Side-chain swaps in a minibinder against a sulfotransferase family protein

The target is a sulfotransferase family protein: MQTPDTPPAPADDCVIPILGMHRSGTSMFTRALQLMGVELGKPLMAPQTDNPKGFWENEFFYGVNVRILQAIQRHFSGYGRRDGLLQIPGISAMIERTDEDLSTIEDYIRSQFGASRVWGWKDPRTVLLFPFWLPVLVELGFRRIRPMIITRHPSSCVRSLAARTDLDPLAGALCIDKTTLALEMWIAYAHVLLDIAAETGAYVSVHEWFMDADLARAELGRAAVACGGLDLNEGLDQALGWLDPGAVHHLEPPTLTGERGEEALDLYGDLVMRARQQQSAYRERDTPLQELAGPELSGAELVFPTSRPAATAS

The starting design is a 67-residue minibinder: MTMKEKHDLIDEKFRKGLNLLLDIIGDLVLAGADQNTIYAVRSAFEKLSFAHTAFNIIYEFWEEANK

The binder lays two helices across the site. Helix 1 runs past the target's Glu59, Val66, Arg67 and Gln70. Helix 2 stretches from the target loop around Met45, over Tyr62 and His75, to a nonpolar patch at Pro169, Leu170, Ala173 and Leu174, with Arg81 and Arg82 nearby. All structures and binding effects described here are computed, not measured.

Each variant is made from the baseline, the best design so far, and compared with it. Swapped residues always belong to the binder, and the partners they touch belong to the target.

The first variant carries Ile58→Leu in helix 2, where isoleucine rests against the target's Ala173. Predicted affinity is essentially unchanged, and the baseline stays. Leucine reaches the same alanine, suggesting that either branched shape suits this spot.

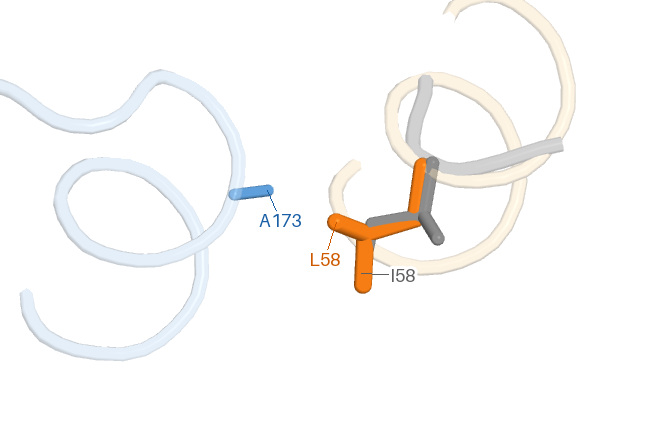
Ile58→Leu beside target Ala173, with the old side chain gray, the new one orange and the target blue. Only one of the repeated predictions is pictured each time, with dashes for its possible hydrogen bonds; the text counts only contacts that most of the models share.

Next come Arg42→His and Glu60→Arg, both in helix 2. Arg42 lies against Met45 and Tyr62 and forms salt bridges with Glu57 and Glu59, while Glu60 pairs with Arg81 and touches Arg82. Predicted affinity is far lower. His42 hydrogen-bonds to Glu59 without the salt bridges, and Arg60 meets Tyr79 instead of the arginines. Lost charge pairing is the likely cause, though the swaps cannot be judged separately.

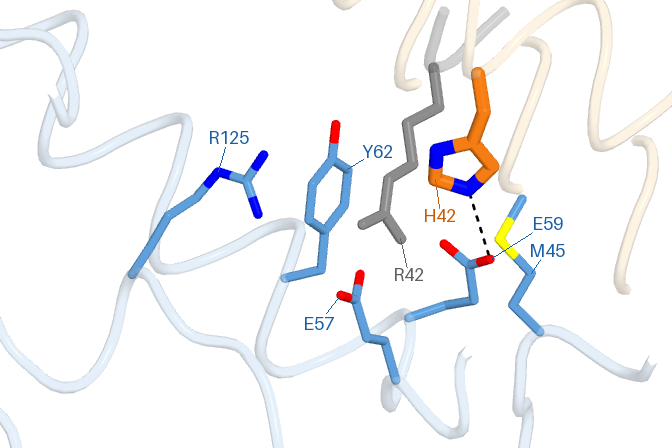
Arg42→His among target Met45, Glu57, Glu59, Tyr62 and Arg125.

In helix 1, Leu22→Glu is combined with Asp23→Tyr. Leu22 nestles against Val66, Arg67 and Gln70, and its backbone hydrogen-bonds to Arg67, which also pairs with Asp23. The modelled interface deteriorates sharply. Glu22 makes its own salt bridge to Arg67 but leaves Val66 and Gln70, and Tyr23 finds no stable partner. The new charge pair apparently cannot replace the original arrangement.

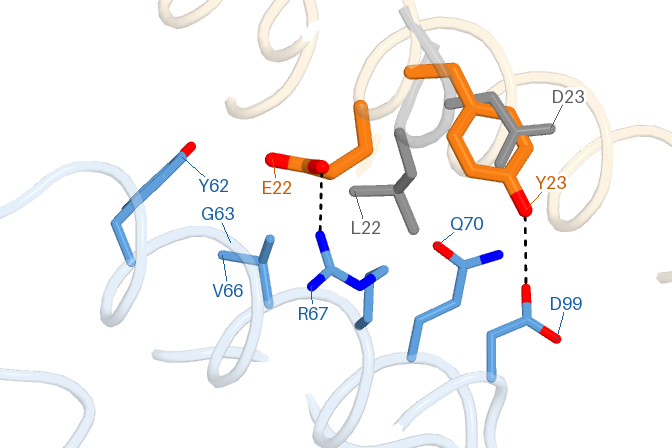
Leu22→Glu and Asp23→Tyr near target Val66, Arg67 and Gln70.

Tyr39→Arg and Phe61→Asp sit toward opposite ends of helix 2. Tyr39 contacts Met45, Gln48 and Phe55, whereas Phe61 only grazes Ala173 and Leu174. This variant has lower predicted affinity. Asp61 gains a salt bridge to Arg82, but Arg39 keeps only Gln48, and binder Arg42 loses target Glu57. Removing the aromatic rings may cost more than the added bridge returns.

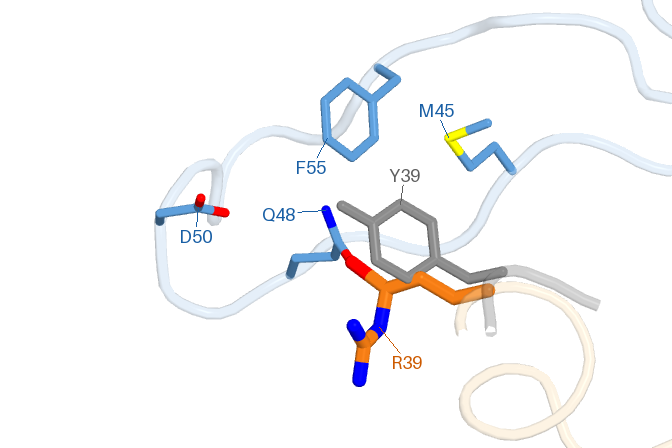
Tyr39→Arg with target Met45, Gln48, Asp50 and Phe55.

Ala51→Met and Glu64→His alter helix 2 positions with no lasting target contact. The modelled interface is about as good as before, and neither swap is kept. The new residues also stay unengaged, which probably explains the tolerance despite some shifted contacts elsewhere.

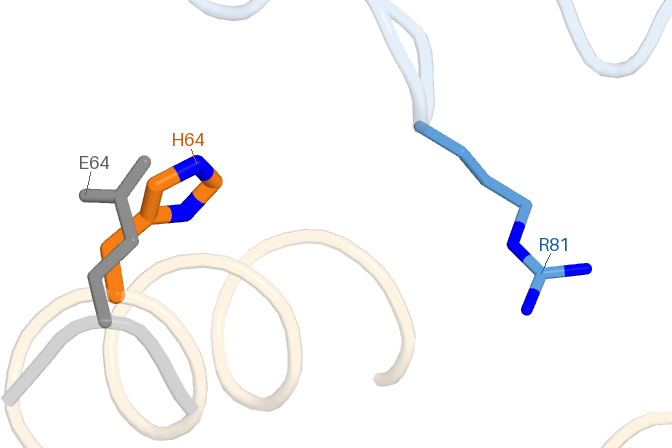
Glu64→His shown with target Arg81.

Another variant pairs Leu22→Glu with Ile57→Leu. Leu22 sits against Val66, Arg67 and Gln70, and Ile57 in helix 2 spans Ala173 and Leu174. Predicted affinity comes out much lower. Glu22 touches only Arg67, without a salt bridge, and binder Asp23 loses its own bridge to that arginine. Leu57 retains just Leu174. Both Glu22 variants fare badly, suggesting that position 22 prefers a nonpolar side chain, although neither isolates the swap.

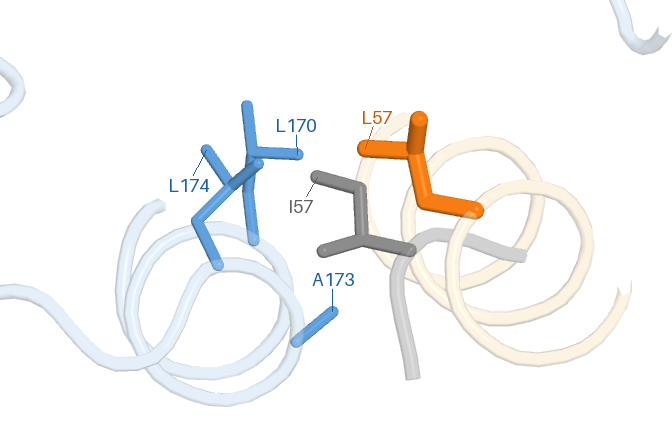
Ile57→Leu beside target Leu170, Ala173 and Leu174.

Ser49→Thr and Ala54→Met enlarge small residues in helix 2, where Ser49 brushes His75 and Ala54 lies against Pro169. The modelled interface deteriorates severely. The binder can no longer be placed reliably, so there are no new contacts to interpret. Crowding by methionine near target Pro169 is one possibility.

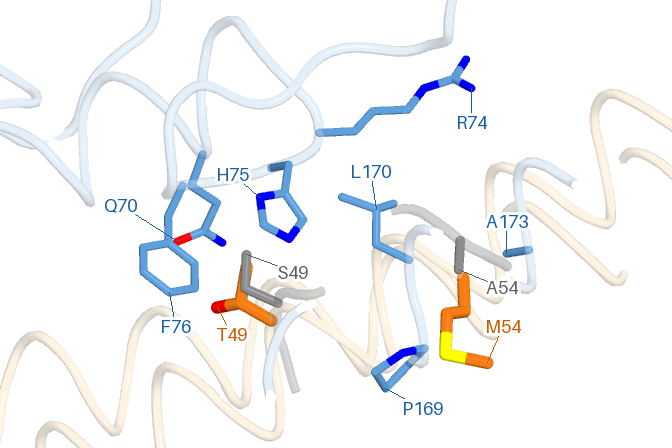
Ala54→Met and Ser49→Thr with target His75, Phe76, Pro169 and Leu170.

Leu18→Ala and Ala31→Ser both fall in helix 1. Leu18 touches Gln70, and Ala31 has no regular partner. Predicted affinity is higher, and this variant becomes the baseline. Ala18 still reaches Gln70, while Ser31 remains free. Elsewhere, binder Gln35 gains a hydrogen bond to the backbone of target Leu44, and binder Tyr39 leaves target Phe55. The binder may settle differently, but the contacts do not clearly explain the gain.

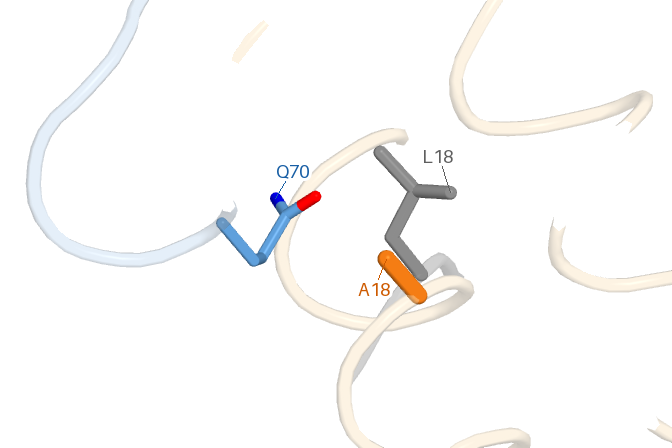
Leu18→Ala next to target Gln70.

On this baseline, Leu30→Met is tried with Tyr39→Glu. Leu30 in helix 1 meets Phe60, and Tyr39 touches Met45 and Gln48. The modelled interface deteriorates. Met30 slips off Phe60, Glu39 keeps only Gln48, and binder Arg42 again loses target Glu57. Either charge at position 39 forfeits Met45, so the ring's nonpolar face plausibly matters.

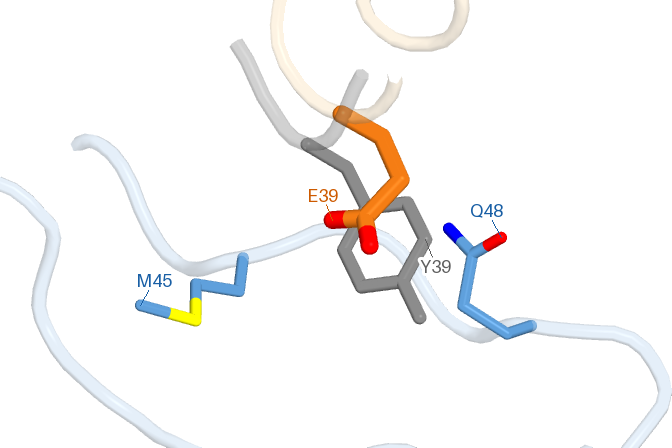
Tyr39→Glu beside target Met45 and Gln48.

Val29→Arg comes with His52→Tyr. Val29 in helix 1 fits among Pro43, Glu59 and Phe60, while His52 in helix 2 skims Gln70. The result is lower predicted affinity. Arg29 forms a salt bridge with Glu59 but gives up Pro43 and Phe60, and Tyr52 stays marginal. Binder Gln35 also loses its bond to target Leu44. A compact nonpolar residue seems the better fit at position 29.

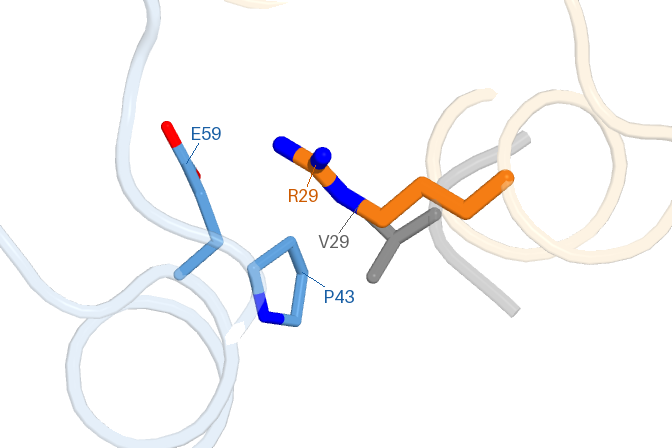
Val29→Arg near target Pro43 and Glu59, with the old binder superimposed on the new pose.

The next swaps are His7→Tyr and Asn36→Met. His7 in helix 1 makes no sustained contact, and Asn36 in helix 2 lightly touches Ala46, Pro47 and Gln48. Predicted affinity is far lower. Tyr7 stays free and Met36 just grazes Ala46, which hardly explains so large a drop. The effect may be indirect: despite some gains elsewhere, binder Tyr39 loses target Met45 and binder Arg42 loses target Glu57.

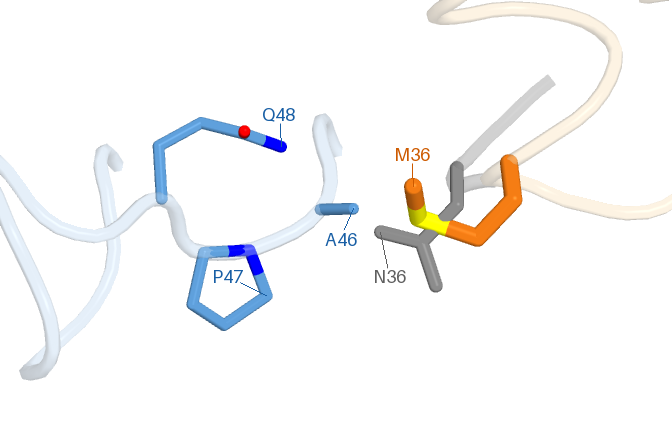
Asn36→Met alongside target Ala46, Pro47 and Gln48.

Gln35→Glu is made alone, early in helix 2, where glutamine touches Ala46 and hydrogen-bonds to the Leu44 backbone. The modelled interface improves, and the swap joins the baseline. Glu35 keeps the hydrogen bond and now lies against Pro43 and Leu44. Farther away, binder Arg15 reaches target Gln73, and binder Glu64 pairs with target Arg82. A closer fit to the loop may help seat the whole binder.

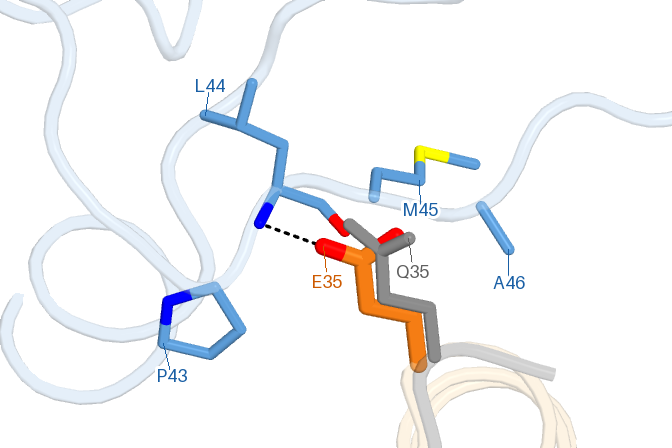
Gln35→Glu with target Pro43, Leu44, Met45 and Ala46.

Ile25→His and Phe50→Thr change one residue in each helix. Ile25 has no consistent partner, while Phe50 contacts His75, Phe76, Asp166, Leu167 and Leu170. Predicted affinity is higher, so both swaps enter the baseline. His25 hydrogen-bonds to Glu59 and touches Tyr62. Thr50 hydrogen-bonds to His75 and rests against Pro169 and Leu170. Binder Phe45, Glu46 and Ser49 now engage target Phe76, although Glu46 loses its salt bridge to target Arg125. Removing the bulky ring may let helix 2 approach the loop, but either swap could account for the gain.

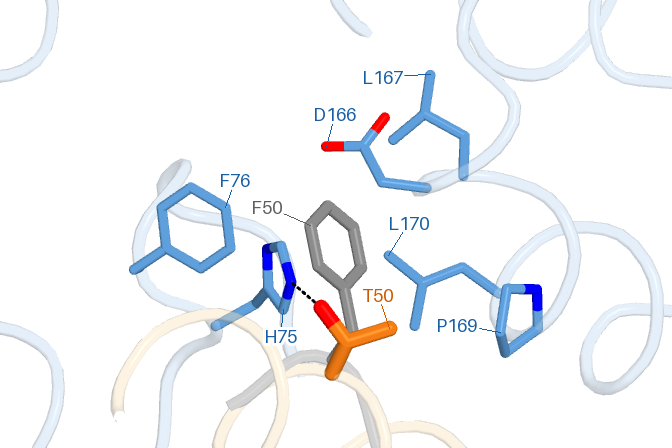
Phe50→Thr among target His75, Phe76, Asp166, Leu167, Pro169 and Leu170.

Ile57→Trp and Glu60→Asp follow. Ile57 covers Ala173 and Leu174, and Glu60 pairs with Arg81. Predicted affinity stays about level, leaving the baseline in place. Trp57 adds Tyr79, Arg81, Leu170 and a hydrogen bond to the Gly80 backbone, while Asp60 bridges Arg81 and Arg82. The cost of ordering these groups and stripping away their water may offset the extra contacts.

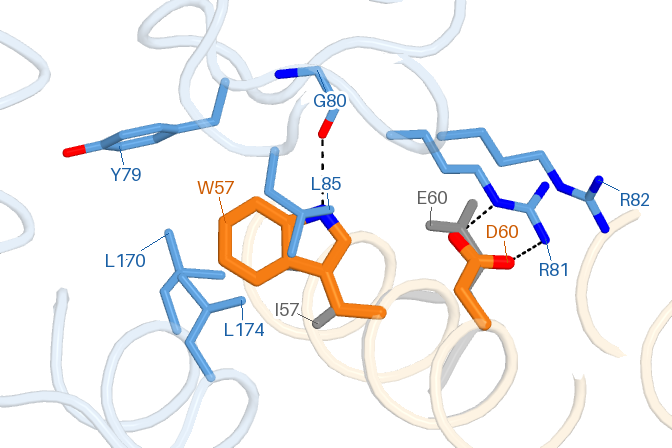
Ile57→Trp and Glu60→Asp near target Tyr79, Gly80, Arg81, Arg82, Leu170 and Leu174.

Arg42→Leu replaces the arginine that touches Met45 and Tyr62, bridges Glu57 and Glu59, and sits near the like charge of Arg125. The modelled interface deteriorates. Leu42 keeps only Tyr62, and binder Glu35 loses its hydrogen bond to target Leu44. As with histidine here, the missing salt bridges appear to outweigh any relief from repulsion.

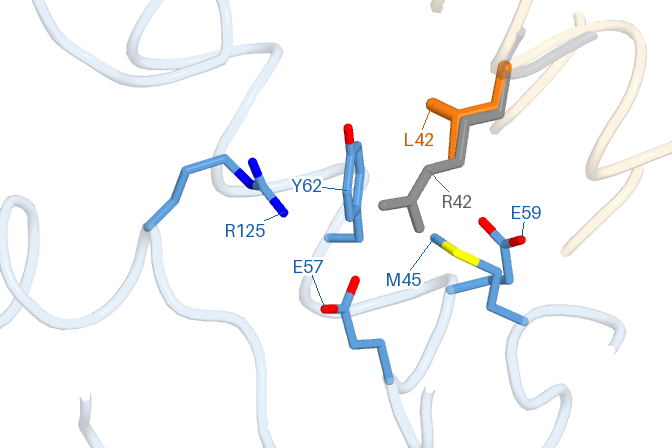
Arg42→Leu among target Met45, Glu57, Glu59, Tyr62 and Arg125.

The best design overall carries Leu18→Ala, Ile25→His, Ala31→Ser, Gln35→Glu and Phe50→Thr. Its predicted affinity is far higher than the starting design's, and its interface is modelled with confidence.

Its sequence is: MTMKEKHDLIDEKFRKGANLLLDIHGDLVLSGADENTIYAVRSAFEKLSTAHTAFNIIYEFWEEANK

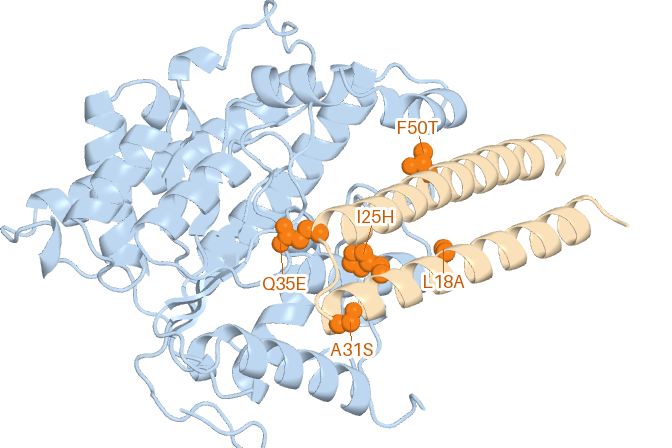
The final complex, with the target pale blue, the binder pale orange and side chains that differ from the start as orange spheres.

Against this target, the predictions favor arginine at binder position 42, facing target Glu57 and Glu59, and glutamate at 35, against target Pro43 and Leu44. Single swaps support both. With less certainty, paired swaps favor nonpolar Leu22 and Val29, aromatic Tyr39, and acidic residues at 23 and 60 opposite target Arg67 and Arg81. They also favor the hydrogen-bonding His25 and Thr50 together, and Ala18 together with Ser31. Binder positions 57 and 58 cover the patch around target Ala173 and tolerate some variety in hydrophobic shape.

The predictions argue against introducing charge at binder positions 22, 29 or 39, enlarging 49 and 54 together, or combining Tyr7 with Met36. A new salt bridge is not expected to help much here when it comes at the expense of established nonpolar contacts.